Student: The target is the F1845 fimbrial protein of Escherichia coli: TFQASGTTGITTLTVTEECRVQVGNVTATLARSKLKDDTAIGVIGVTALGCNGLQAALQADPDNYDATNLYMTSRNHDKLNVKLKATDGSSWTYGNGVFYKTEGGNWGGHVGISVDGNQTDKPTGEYTLNLTGGYWTN

The starting minibinder is: HKPNYSRNSRRMIAEFARAMGMSLREAYEFFDSLIRDWERRQGRRATHREIDAMTRNQLRRAQRELAAWQ

All structures and outcomes here come from prediction, not experiment.

What does E65K+W69Q do?

Tutor: The modelled interaction gets weaker. Glu65, in binder helix 3, hydrogen-bonds to target His110, while loop residue Trp69 covers target Ala40, Val43 and Thr87. The mutant cannot be placed reliably, so losing these contacts is only a plausible cause.

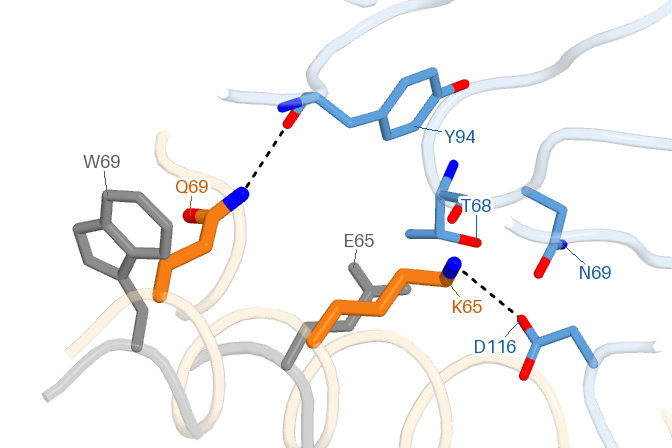
E65K+W69Q, with the old binder overlaid on the new pose, old side chains gray, new ones orange, and target Thr68, Asn69, Tyr94 and Asp116 blue. Dashes in these pictures mark polar contacts in a single prediction; the description keeps to bonds found in a majority of the models.

Student: And S33Q, in helix 2?

Tutor: It is predicted to be neutral. Serine only grazes target Leu49 and Gly50; the longer glutamine rests against Leu49, without evident benefit.

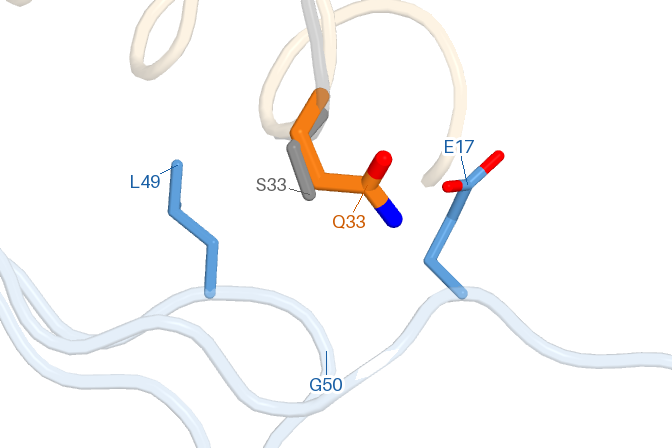
S33Q beside target Glu17, Leu49 and Gly50.

Student: What about M22F, in the loop after helix 1?

Tutor: It comes out slightly behind in the prediction. The flexible methionine lies across target Gln22 to Gly24 and Gly45 to Thr47. This candidate's pose is uncertain, leaving the dip unexplained.

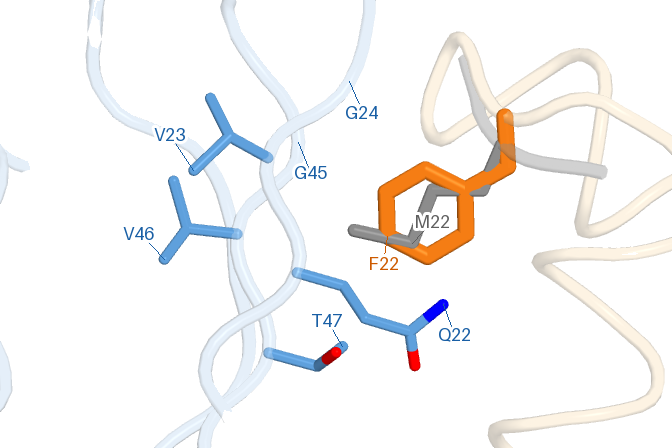
M22F with target Gln22 to Gly24 and Gly45 to Thr47.

Student: How does K2S+W69Y fare?

Tutor: Predicted binding is about the same. Binder position 2 makes no lasting contact. Tyrosine keeps much of tryptophan's packing and hydrogen-bonds to the backbone of target Ile113 instead of Gly42, suggesting that either aromatic ring serves.

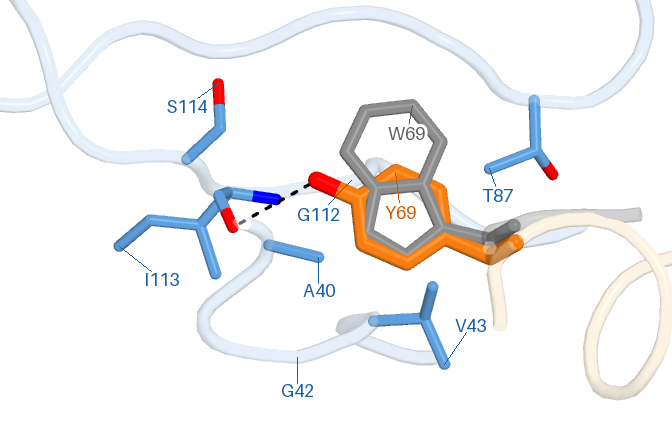
W69Y among target Ala40, Val43, Thr87 and Ile113.

Student: And E29N, in helix 2?

Tutor: It comes out level in the prediction. Binder Glu29 forms a salt bridge with target Arg20, which uncharged asparagine cannot do. The bridge may be dispensable, though the new pose is unreliable.

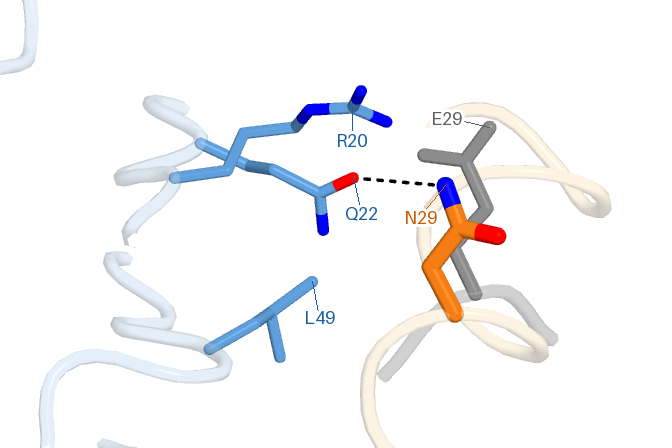
E29N near target Arg20, Gln22 and Leu49.

Student: What happens with M22F+T55I?

Tutor: The modelled interaction hardly changes. Phenylalanine covers most of methionine's patch, apart from target Val46. Binder position 55, in helix 3, has no stable contact with either side chain.

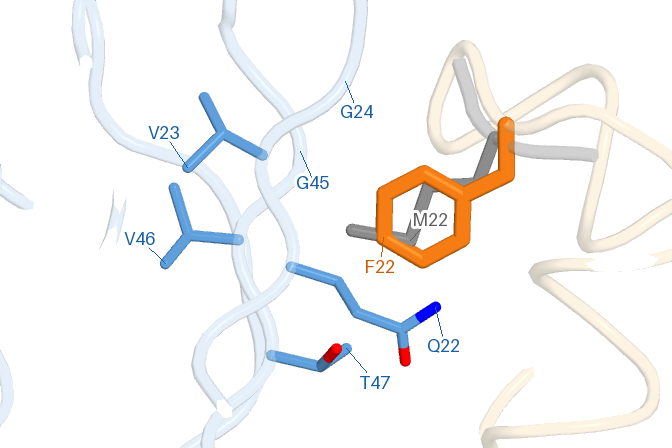
M22F against target Gln22, Val23, Gly45 and Thr47.

Student: And S6T+A19V?

Tutor: The pair is predicted to be neutral. Binder loop position 6 does not engage the target. Position 19, in helix 1, bonds to target His110 through its backbone, which valine also provides.

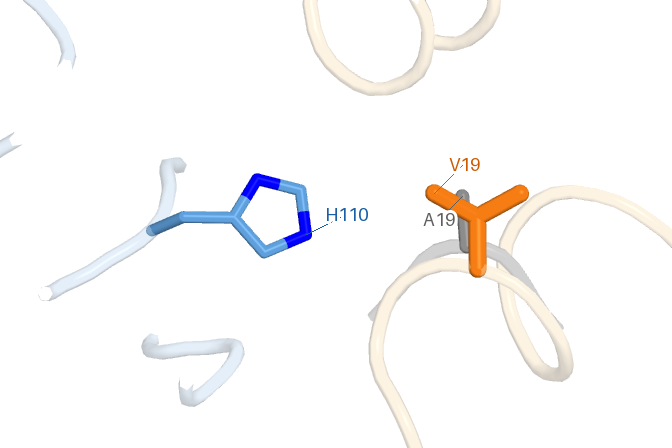
A19V beside target His110.

Student: What about M22F+E26Q?

Tutor: This candidate is a better predicted binder and replaces the start as the working design. In helix 2, binder Gln26 keeps glutamate's contacts with target Gln22 and adds a hydrogen bond to the backbone of target Val23. An amide can donate such a bond, whereas a carboxylate cannot. Binder Phe22 again occupies most of methionine's patch. Since M22F alone is slightly deleterious in the prediction, the gain probably comes from E26Q or from the pairing.

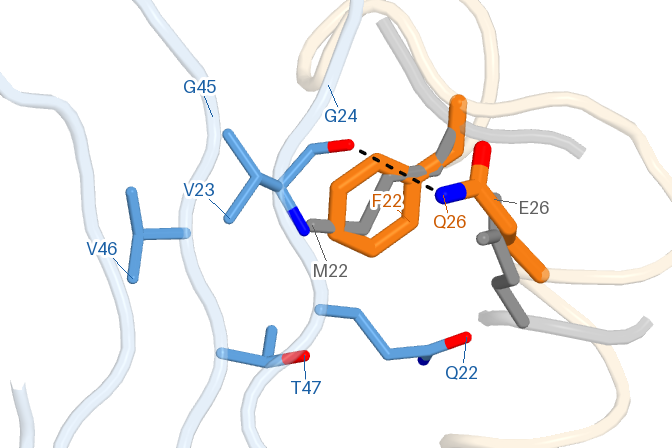
M22F+E26Q with target Gln22, Val23, Gly24 and Thr47.

Student: What does S33Q do on this background?

Tutor: It is predicted to be beneficial, and is kept. Where serine merely brushes target Leu49, glutamine lies against it and hydrogen-bonds to the target backbone at Glu18 and Leu49. Binder Leu34 now reaches Leu49 too. Those bonds are absent when the starting design takes this mutation, so its value seems to depend on how helix 2 is seated.

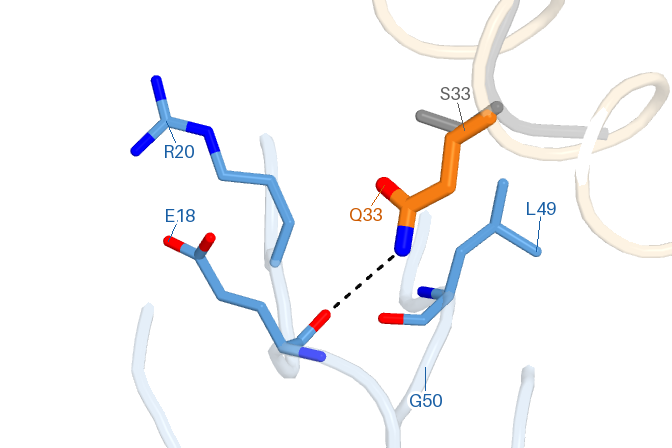
S33Q with target Glu18, Arg20, Leu49 and Gly50.

Student: And R40K+L66H, in helices 2 and 3?

Tutor: The prediction is essentially unchanged. Lysine, also positive, preserves arginine's salt bridge to target Glu17. Histidine retains leucine's contact with target Val43 but not with His110.

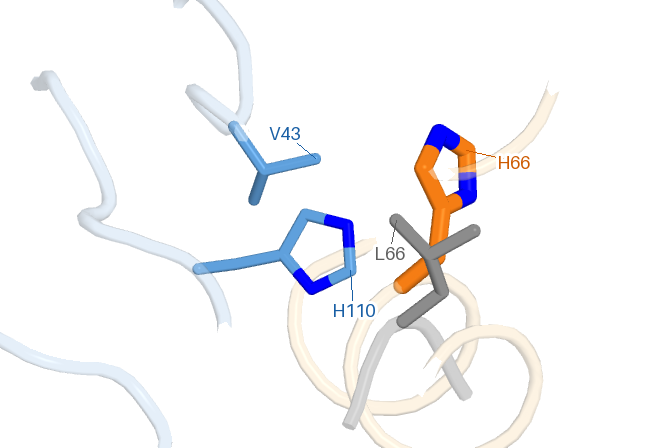
L66H beside target Val43 and His110.

Student: How about R60E+A62F, both in helix 3?

Tutor: It ties with the working design in the prediction. Binder position 60 has no consistent partner. Ala62 scarcely reaches target His110, while phenylalanine lies on target Gly108 and Gly109, so added contact need not bring an advantage.

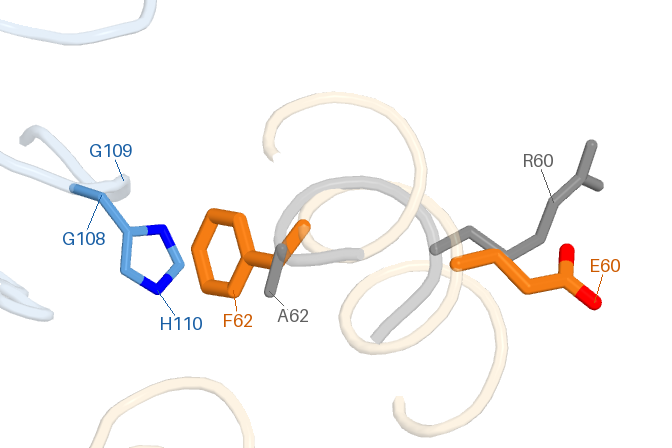
R60E+A62F with target Gly108, Gly109 and His110.

Student: What does D37M+E65S do?

Tutor: The modelled interaction gets much stronger, making this the working design. Binder Asp37, in helix 2, sits near target Glu17, and binder Glu65 near target Asp88, each setting negative against negative. Methionine instead nestles against target Gly50, while the small serine hydrogen-bonds to target Thr87 and His110. Relief of repulsion is a likely reason, but neither mutation can be credited separately.

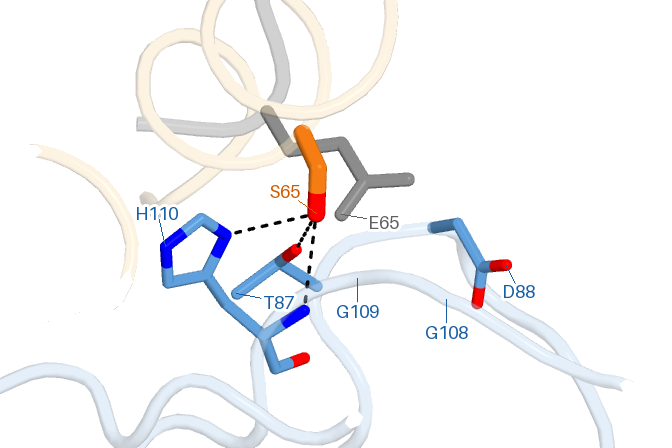
E65S with target Thr87, Asp88 and His110.

Student: And F22H?

Tutor: It is a comparable predicted binder. Histidine keeps phenylalanine's packing with target Gln22 and Thr47 and adds hydrogen bonds to the target backbone at Gly24 and Gly45. Binder Gln26 loses its bond to target Val23, however, which may offset them.

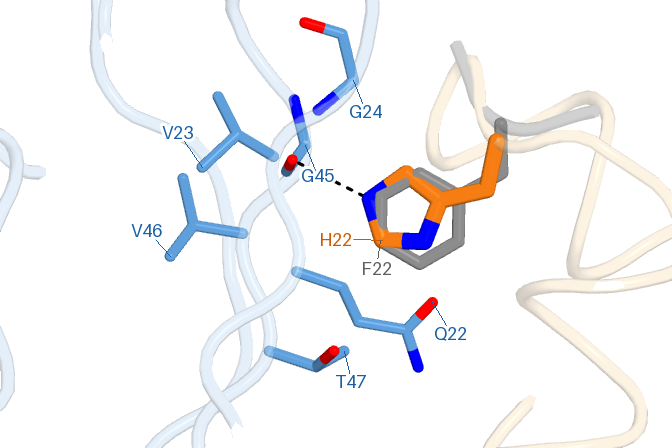
F22H among target Gln22, Gly24, Gly45 and Thr47.

Student: What about S6T+F30Y?

Tutor: The predicted effect is neutral. Binder position 6 still lacks a steady partner. In helix 2, tyrosine rests on target Thr47 and Leu49 as phenylalanine does, its hydroxyl adding no bond to the target.

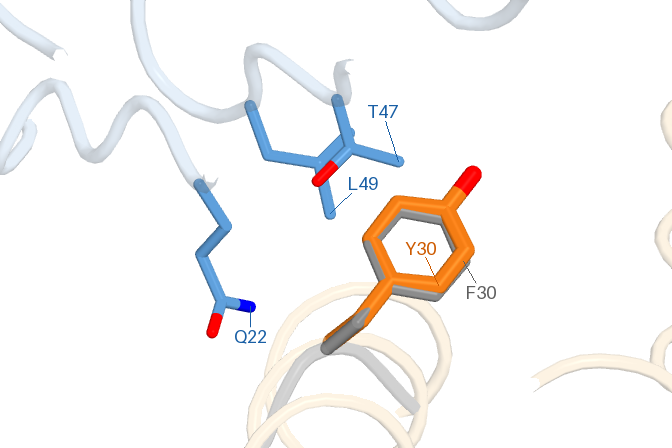
F30Y beside target Gln22, Thr47 and Leu49.

Student: And A19V+A62F?

Tutor: It comes out neither ahead nor behind in the prediction. Valine preserves the backbone bond to target His110. Phenylalanine reaches target Thr47, Gly108 and Gly109, beyond alanine's range, but the extra bulk again brings no evident gain.

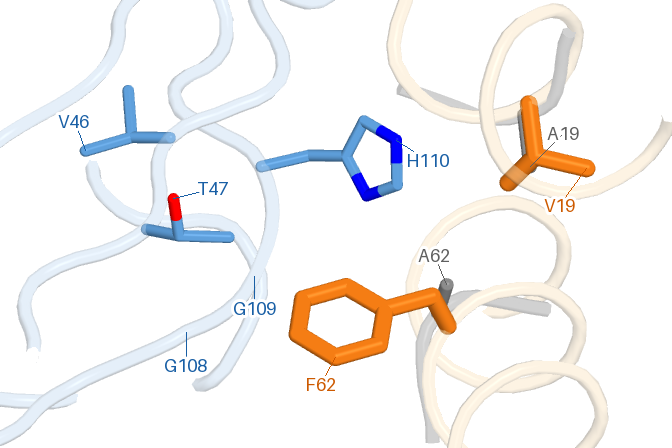
A19V+A62F with target Thr47, Gly108, Gly109 and His110.

Student: Which design is best overall?

Tutor: The one carrying M22F+E26Q+S33Q+D37M+E65S, a far better predicted binder than the start, with a confidently modelled interface: HKPNYSRNSRRMIAEFARAMGFSLRQAYEFFDQLIRMWERRQGRRATHREIDAMTRNQLRRAQRSLAAWQ

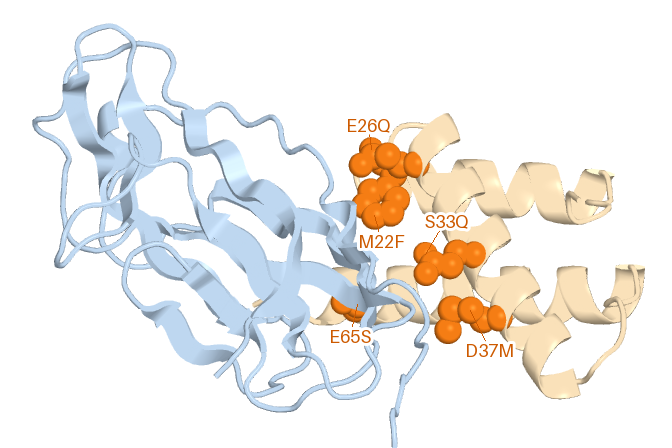
The final complex, with the target pale blue, the binder pale orange and side chains that differ from the start as orange spheres.

Student: So what does this target want from a binder?

Tutor: The predictions favor hydrogen bonds to its exposed backbone, flanked by nonpolar packing. Binder Met20 and Gly21 pair backbone to backbone with target Gly45 and Asn25, while glutamines at binder positions 26 and 33 reach the backbone of target Val23 and Glu18.

For packing, they favor binder Phe22 over target Gln22 and Thr47, with histidine also tolerated; an aromatic ring at binder position 30, joined by Leu34, on target Leu49; and binder Leu66, with tryptophan or tyrosine at 69, around target Val43. Extra bulk at binder position 62 appears unnecessary.

They also favor uncharged side chains at binder positions 37 and 65, here methionine and serine, and accept arginine or lysine at 40 opposite target Glu17. The things to avoid appear to be acidic residues facing target Glu17 and Asp88, and the combination E65K+W69Q.